Side-chain substitutions in a nanobody designed against a plastocyanin-like domain

The target is a plastocyanin-like domain-containing protein from Streptosporangiaceae.

Target sequence: MTPPPARIDVTRGQIVRIMVRSDATDVAHVHGYDKAAYLEPNKPGTIAFLADQSGLFAVETHISDLQLLQLAVH

Starting nanobody, numbered sequentially along the chain: EVQLVESGGGLVQAGGSLRLSCAASGSISGSSLMRWYRQAPGKQRELVASIVRNGMAAYVDSVKGRFTISRDNAENTLYLQMNSLKPEDTAVYYCWDQREDPDSRKYWGQGTQVTVSS

A model of the two together, with the target as the first chain:
Amino acid sequence: MTPPPARIDVTRGQIVRIMVRSDATDVAHVHGYDKAAYLEPNKPGTIAFLADQSGLFAVETHISDLQLLQLAVH
Amino acid sequence: EVQLVESGGGLVQAGGSLRLSCAASGSISGSSLMRWYRQAPGKQRELVASIVRNGMAAYVDSVKGRFTISRDNAENTLYLQMNSLKPEDTAVYYCWDQREDPDSRKYWGQGTQVTVSS
């Protein structure tokens, strides 16, 4: 059982930037907003977007299958 | 509800190619994530490739450079192009779909056999 992911609260209308590092080739993805970045060893990926929709959005990697955080936009 | 049906498997010699298809009964435009998995005899099911809704894809190391996952939202179909096949790629291949919220429901296909002879 992995610990629950951190919940990050942002205000609707803010620019969100998420930097993700991985030791392996992967893709990091913000569900709902459908924003993603490729990850390579020693080359962090950055996801940036305007948080213009309220809700709760998972951020995950899809080869290593990790839930990185939950983004709460209010 | 989404039903997934795989096709395109078969017997192929090492070095050959196959293209797998996964036909979905519902719109895959509502899918946040689609994947191919495979299960060789006596082994656990393992991930092969993932593709997100916007088309960005990633692969496990053992197939990177040889396999290509793609999706066609207009045809409600997920594909796996498999090139330079090796005997160790022999497995039942499964399509997998995760729906966009609220439940993030996950759906499995029934599998299609790929056999690579040496």

Every structure and binding effect described here is predicted by computation, not measured.

1. The p.Ala57Pro variant shows essentially unchanged predicted binding, and the starting design remains the incumbent. Binder residue 57, in CDR2, hydrogen-bonds to target Tyr38 through its backbone whether it is alanine or proline. A bond that needs no particular side chain probably explains the tolerance, although neighboring binder Ala58 loses its contact with target Asp26.

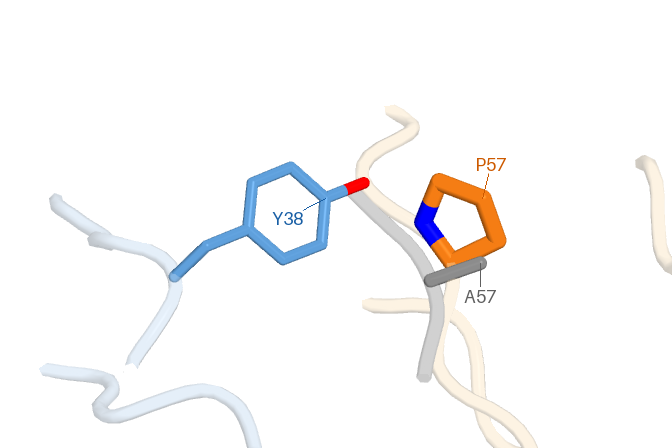
The p.Ala57Pro substitution beside target Tyr38, with the old side chain gray, the new one orange and the target blue. Throughout, dashed lines are the polar contacts of just the one model drawn; the discussion ignores those that don't recur across predictions.

2. The set p.Leu33Pro/p.Ser50Asp/p.Ala57Trp/p.Tyr59Phe, when placed in the incumbent, shifts predicted binding unfavorably and is dropped. The candidate cannot be placed reliably on the target, so its contacts are unknown. In the incumbent, Leu33 and Ser50 both rest against target His62, and Ser50 hydrogen-bonds to its backbone. Proline could distort CDR1, or aspartate could bury a charge, but no single substitution can be blamed.

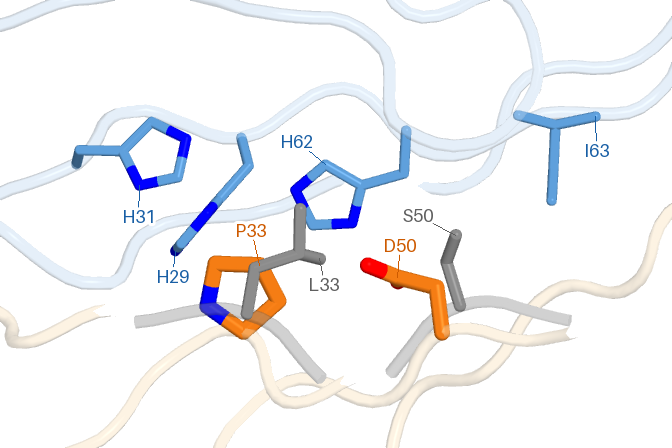
The p.Leu33Pro/p.Ser50Asp substitutions with target His29, His31, His62 and Ile63.

3. For p.Arg35Tyr, the predicted binding verdict is strongly unfavorable, and the incumbent stands. Binder Arg35, in CDR1, forms a salt bridge with target Asp65 and a hydrogen bond to the backbone of target His62. With tyrosine, no dependable bound arrangement emerges. A rigid, neutral ring cannot supply the ion pair, which is a likely cause.

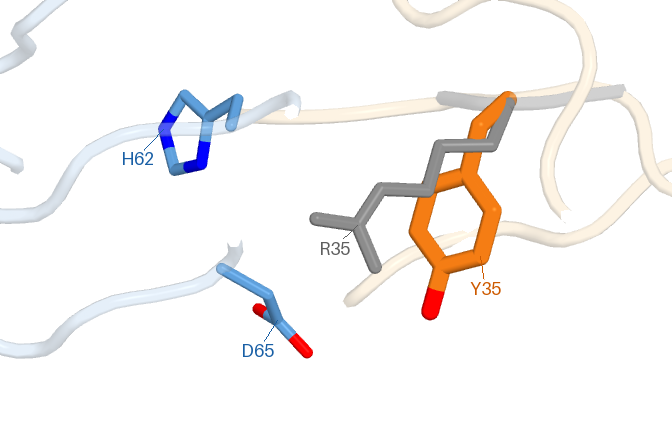
The p.Arg35Tyr variant overlaid on the earlier pose, with target His62 and Asp65.

4. The p.Leu33Val/p.Pro102Arg variant shows much better predicted binding and becomes the incumbent. The shorter Val33 keeps the contact with target His62, while binder position 102, in CDR3, has no persistent partner before or after. Elsewhere, binder Val52 gains contact with target His62 and binder Asn54 with target Asp34. Binder Arg35 moves its hydrogen bond from the backbone of His62 to the side chain, and binder Ala58 leaves target Asp26. A smaller residue at 33 may let its neighbors settle closer, but the two substitutions' contributions cannot be separated.

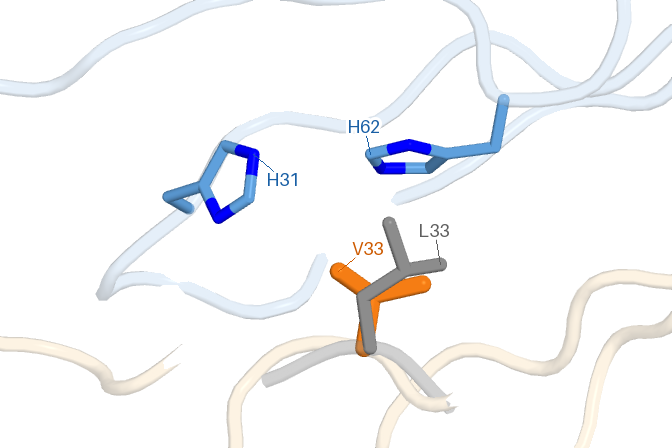
The p.Leu33Val substitution with target His31 and His62.

5. Placed in the incumbent, p.Arg53His/p.Met56Val/p.Tyr59Thr/p.Gln98Arg shifts predicted binding favorably, and all four are carried forward. Binder His53 adds a hydrogen bond to the existing contact with target Asp34. Val56 covers target Val27, Ala36 and Tyr38 but no longer reaches Ala37, and binder position 59 stays peripheral. Where Gln98 only grazes the target, Arg98 hydrogen-bonds to target His31 and forms a salt bridge with target Glu60. Other contacts rearrange: target His31, for example, trades a hydrogen bond with binder Ser32 for one with binder Glu100. Better pairing with the target's acidic residues plausibly helps, though the credit belongs to the group.

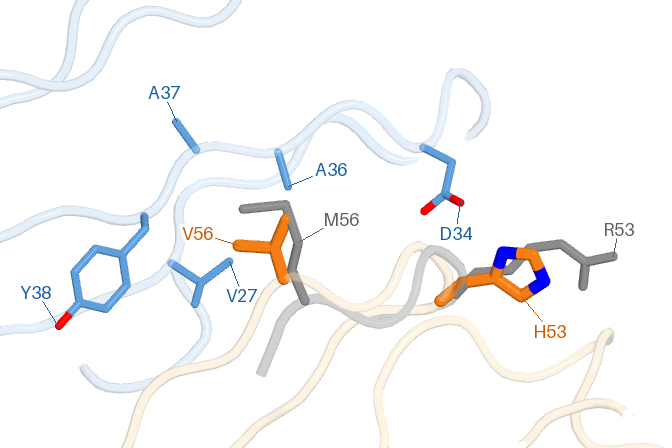
The p.Arg53His/p.Met56Val substitutions with target Val27, Asp34, Ala36, Ala37 and Tyr38.

6. Looking at p.Arg35Thr, the computed binding verdict is strongly unfavorable, so arginine stays. The short, neutral threonine loses the salt bridge to target Asp65 and finds no lasting partner. Binder Arg98 picks up Asp65, but target His62 loses both its backbone hydrogen bond with binder Ser50 and its contact with binder Val52. Arg35 thus appears to organize the surrounding interface in a way that a charge supplied from elsewhere does not.

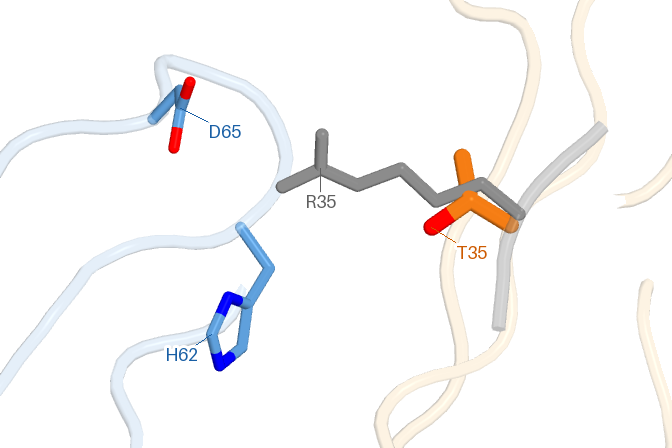
The p.Arg35Thr substitution with target His62 and Asp65.

7. The p.Asp103Glu variant shows about the same predicted binding and is not adopted. Neither side chain at this CDR3 position engages the target consistently, so lengthening it while keeping the charge presumably has little to disturb.

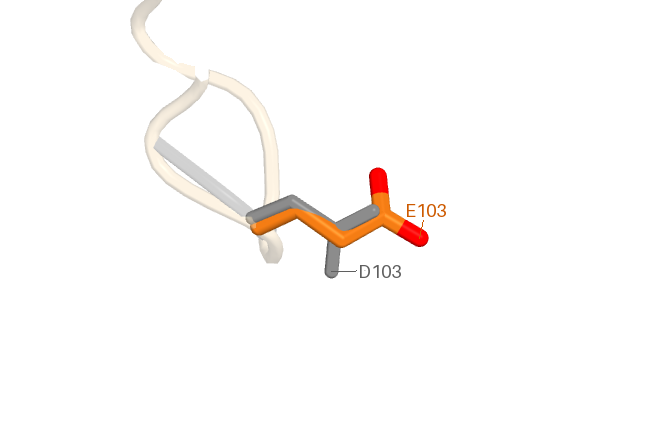
The p.Asp103Glu substitution, with no target residue near enough to draw.

8. Introducing p.Arg35Thr/p.Ala57Met/p.Ala58Glu/p.Arg98Lys into the incumbent shifts predicted binding sharply for the worse. The candidate yields no trustworthy complex and is discarded. It repeats p.Arg35Thr, already very costly alone. In addition, binder Ala58 sits against target Asp26, Tyr38 and Ile63, where glutamate could meet both crowding and like-charge repulsion. Lysine at binder position 98 keeps the charge but may not span target His31 and Glu60 as arginine does.

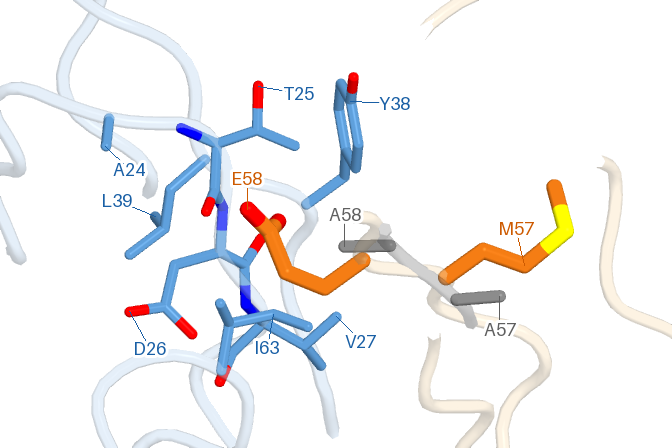
The p.Ala57Met/p.Ala58Glu substitutions overlaid on the earlier pose, near target Asp26, Val27, Tyr38 and Ile63.

9. For p.Ser50Gln, the verdict on modelled binding is strongly unfavorable, and serine is retained. Binder Ser50, in CDR2, lies against target His62 and hydrogen-bonds to its backbone. Glutamine can also form hydrogen bonds, but it probably needs more room than this close approach allows. The candidate has no reliable placement in which to check that inference.

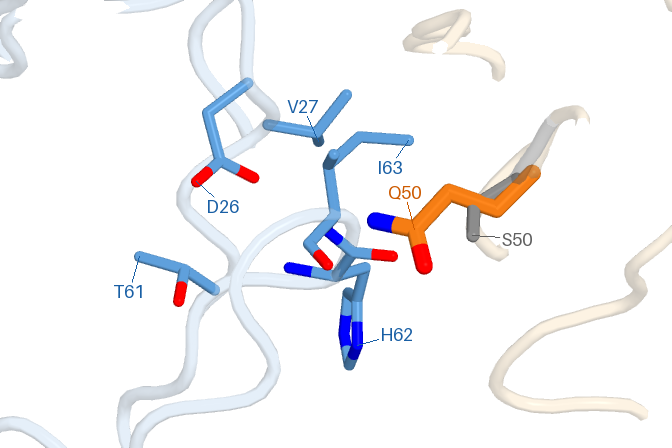
The p.Ser50Gln variant overlaid on the earlier pose, with target Asp26, Val27, Thr61, His62 and Ile63.

10. The p.Glu100Phe variant shows poorer predicted binding and is set aside. Binder Glu100, in CDR3, touches target His31 and hydrogen-bonds both to it and to the backbone of target Gly32. Phenylalanine instead lies against target Gly32 and Asp34. Binder Ser32 and Arg35 regain hydrogen bonds to target His31 and His62, respectively, but these apparently do not offset placing a nonpolar ring on a polar patch.

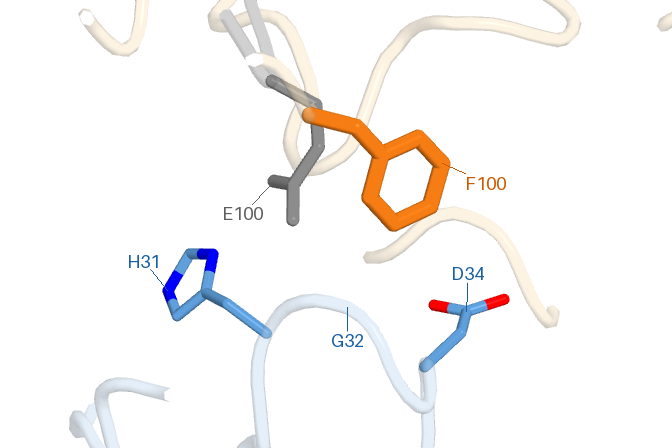
The p.Glu100Phe substitution with target His31, Gly32 and Asp34.

11. The substitution p.Val56Phe, when placed in the incumbent, shifts expected binding unfavorably, and valine remains. The ring keeps the contacts with target Val27, Ala36 and Tyr38 and extends to Ala37. Meanwhile, target Tyr38 regains a hydrogen bond with the backbone of binder Ala57 but loses contact with binder Ala58. The added bulk may alter how CDR2 sits on these strands, so that wider coverage brings a poorer fit.

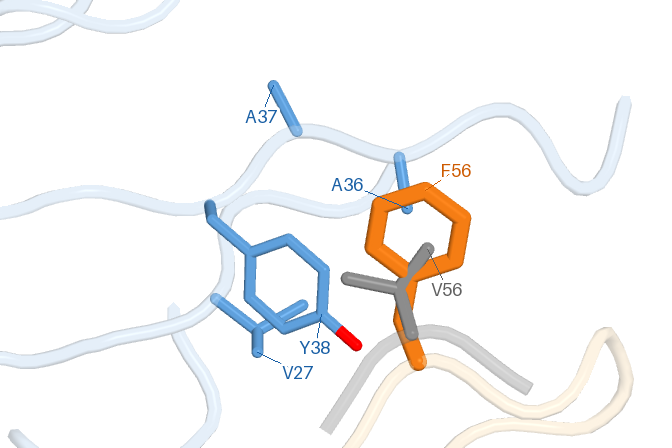
The p.Val56Phe substitution with target Val27, Ala36, Ala37 and Tyr38.

12. Looking at p.Ser50Leu/p.Ala58Phe, the predicted binding verdict is strongly unfavorable, and neither is kept. No credible bound structure results. Leucine lacks the hydroxyl that binder Ser50 offers the backbone of target His62, and phenylalanine is far larger than the alanine nestled among target Asp26, Tyr38 and Ile63. Crowding at either site, or both, is a reasonable inference.

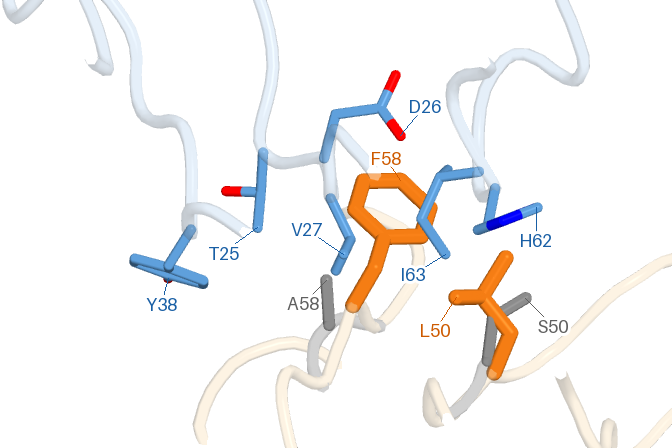
The p.Ser50Leu/p.Ala58Phe variant overlaid on the earlier pose, near target Asp26, Tyr38, His62 and Ile63.

13. The p.Arg35His/p.Ser50Ala/p.Thr59Tyr/p.Glu100Gly variant shows much poorer computed binding, leaving the incumbent in place. Its position on the target is uncertain. Histidine is shorter than arginine and mostly neutral, so it is unlikely to preserve the salt bridge to target Asp65. Alanine and glycine remove the polar groups facing target His62 and His31, respectively, while binder position 59 was only marginally involved. The losses may well compound.

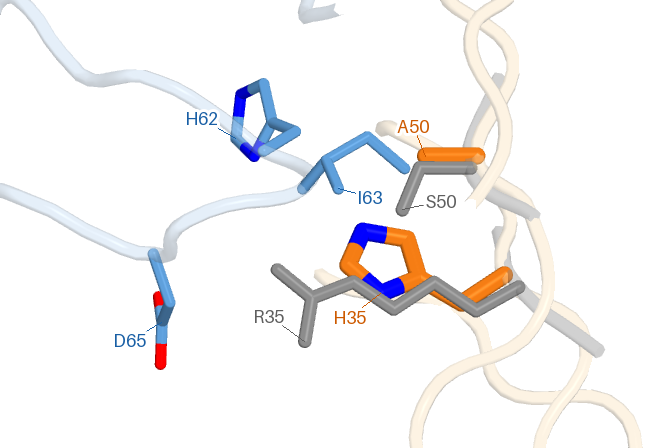
The p.Arg35His/p.Ser50Ala substitutions with target His62, Ile63 and Asp65.

14. Placed in the incumbent, p.Asn54Phe shifts predicted binding unfavorably and is not carried forward. Binder Asn54, in CDR2, holds target Asp34 through hydrogen bonds involving the backbone of each residue. Phenylalanine spreads over target His29, Asp34, Lys35 and Ala36 without those bonds, and binder Val52 loses contact with target His62. Directed polar bonding seems to matter more here than surface covered.

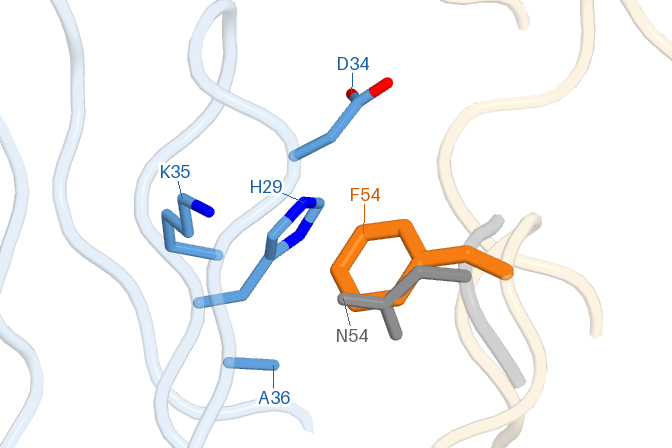
The p.Asn54Phe substitution with target His29, Asp34, Lys35 and Ala36.

15. For p.Arg105Ala, the predicted binding verdict is favorable, and the candidate becomes the incumbent. This CDR3 position has no lasting target contact as either residue, so its own contacts do not explain the gain. Elsewhere, binder Asp101 comes to rest on target His31 and target Ala58, and binder Ser32 regains its hydrogen bond to His31 as binder Glu100 loses its own. Removing the long, charged side chain may let the loop settle differently.

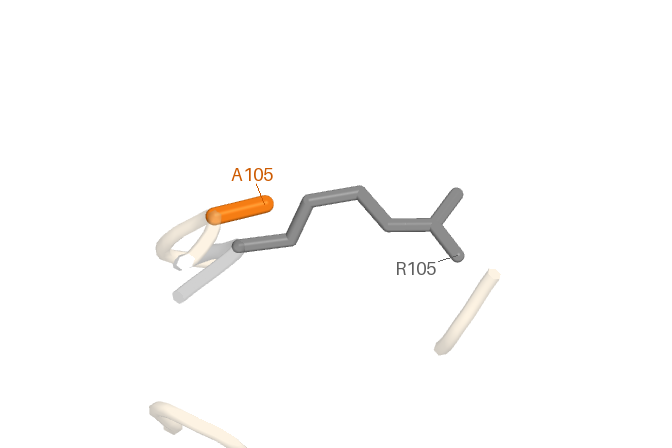
The p.Arg105Ala substitution, with no target residue near enough to draw.

16. The p.Val33Leu/p.Val56Ile/p.Arg98Gln/p.Arg102Pro variant shows much poorer predicted binding and is rejected. Binder Arg102, unengaged when first introduced, is deeply involved in the incumbent: it forms salt bridges with target Glu60 and Asp65, hydrogen-bonds to the backbones of target Asp65 and Leu66, and lies along Leu66 and Gln67. Proline merely rests on target His31, Ala58 and Glu60. Binder Gln98 also forfeits a salt bridge to Glu60, whereas Leu33 and Ile56 keep their positions' target partners. Losing the arginines is the likeliest cause, although neither change is isolated.

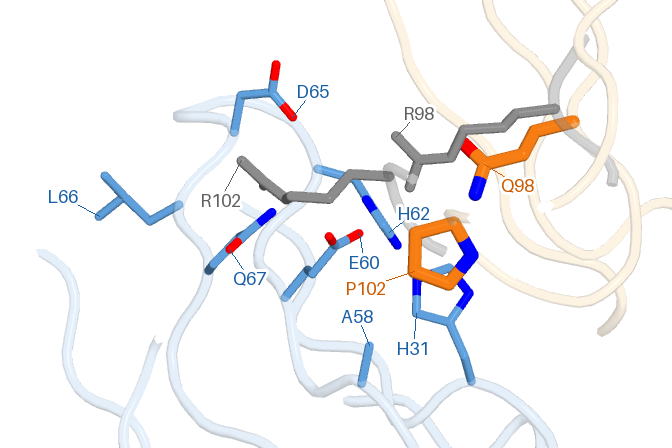
The p.Arg98Gln/p.Arg102Pro substitutions near target His31, Glu60, Asp65, Leu66 and Gln67.

The best design overall is candidate 15, which carries p.Leu33Val/p.Arg53His/p.Met56Val/p.Tyr59Thr/p.Gln98Arg/p.Pro102Arg/p.Arg105Ala. It is predicted to bind much better than the starting nanobody, and its interface is modelled with confidence.

Final sequence: EVQLVESGGGLVQAGGSLRLSCAASGSISGSSVMRWYRQAPGKQRELVASIVHNGVAATVDSVKGRFTISRDNAENTLYLQMNSLKPEDTAVYYCWDRREDRDSAKYWGQGTQVTVSS

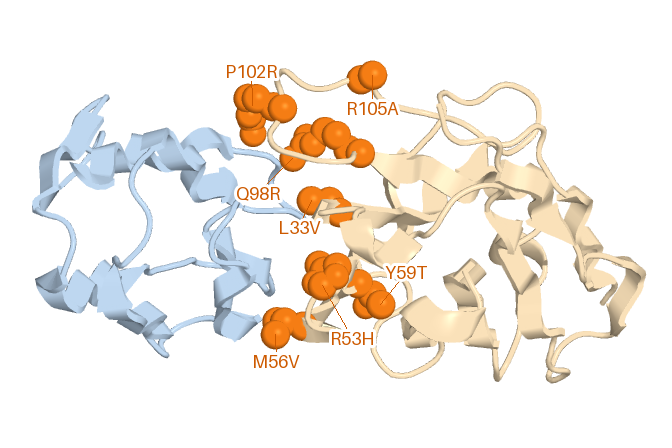
The whole final complex, with the target pale blue, the binder pale orange and side chains that differ from the start as orange spheres.

Against this target, the predictions favor positive charge directed at target Glu60 and Asp65, supplied by binder arginines 35, 98 and 102. The evidence is firmest for Arg35, where both single replacements are very costly; the other two change only in groups. Placement appears to count more than net charge, since alanine is preferred to arginine at the non-contacting binder position 105.

Around target His62 and Ile63 and the strand surface at Val27, Ala36 and Tyr38, the predictions favor compact side chains. The binder does best with a small hydrogen-bonding serine at 50 and a modest hydrophobic valine at 56, accompanied by Val33, Leu47, Val52 and Ala58. Near target His31 and Asp34, polar binder residues are favored: Asn54 and Glu100 each outperform phenylalanine, and Ser32 and His53 add hydrogen bonds in the final model.

The changes to avoid, according to these predictions, are removing the arginines that pair with the target's acids, enlarging binder position 50 and probably 58, and placing a bulky aromatic ring at 54, 56 or 100, even where it touches more of the target.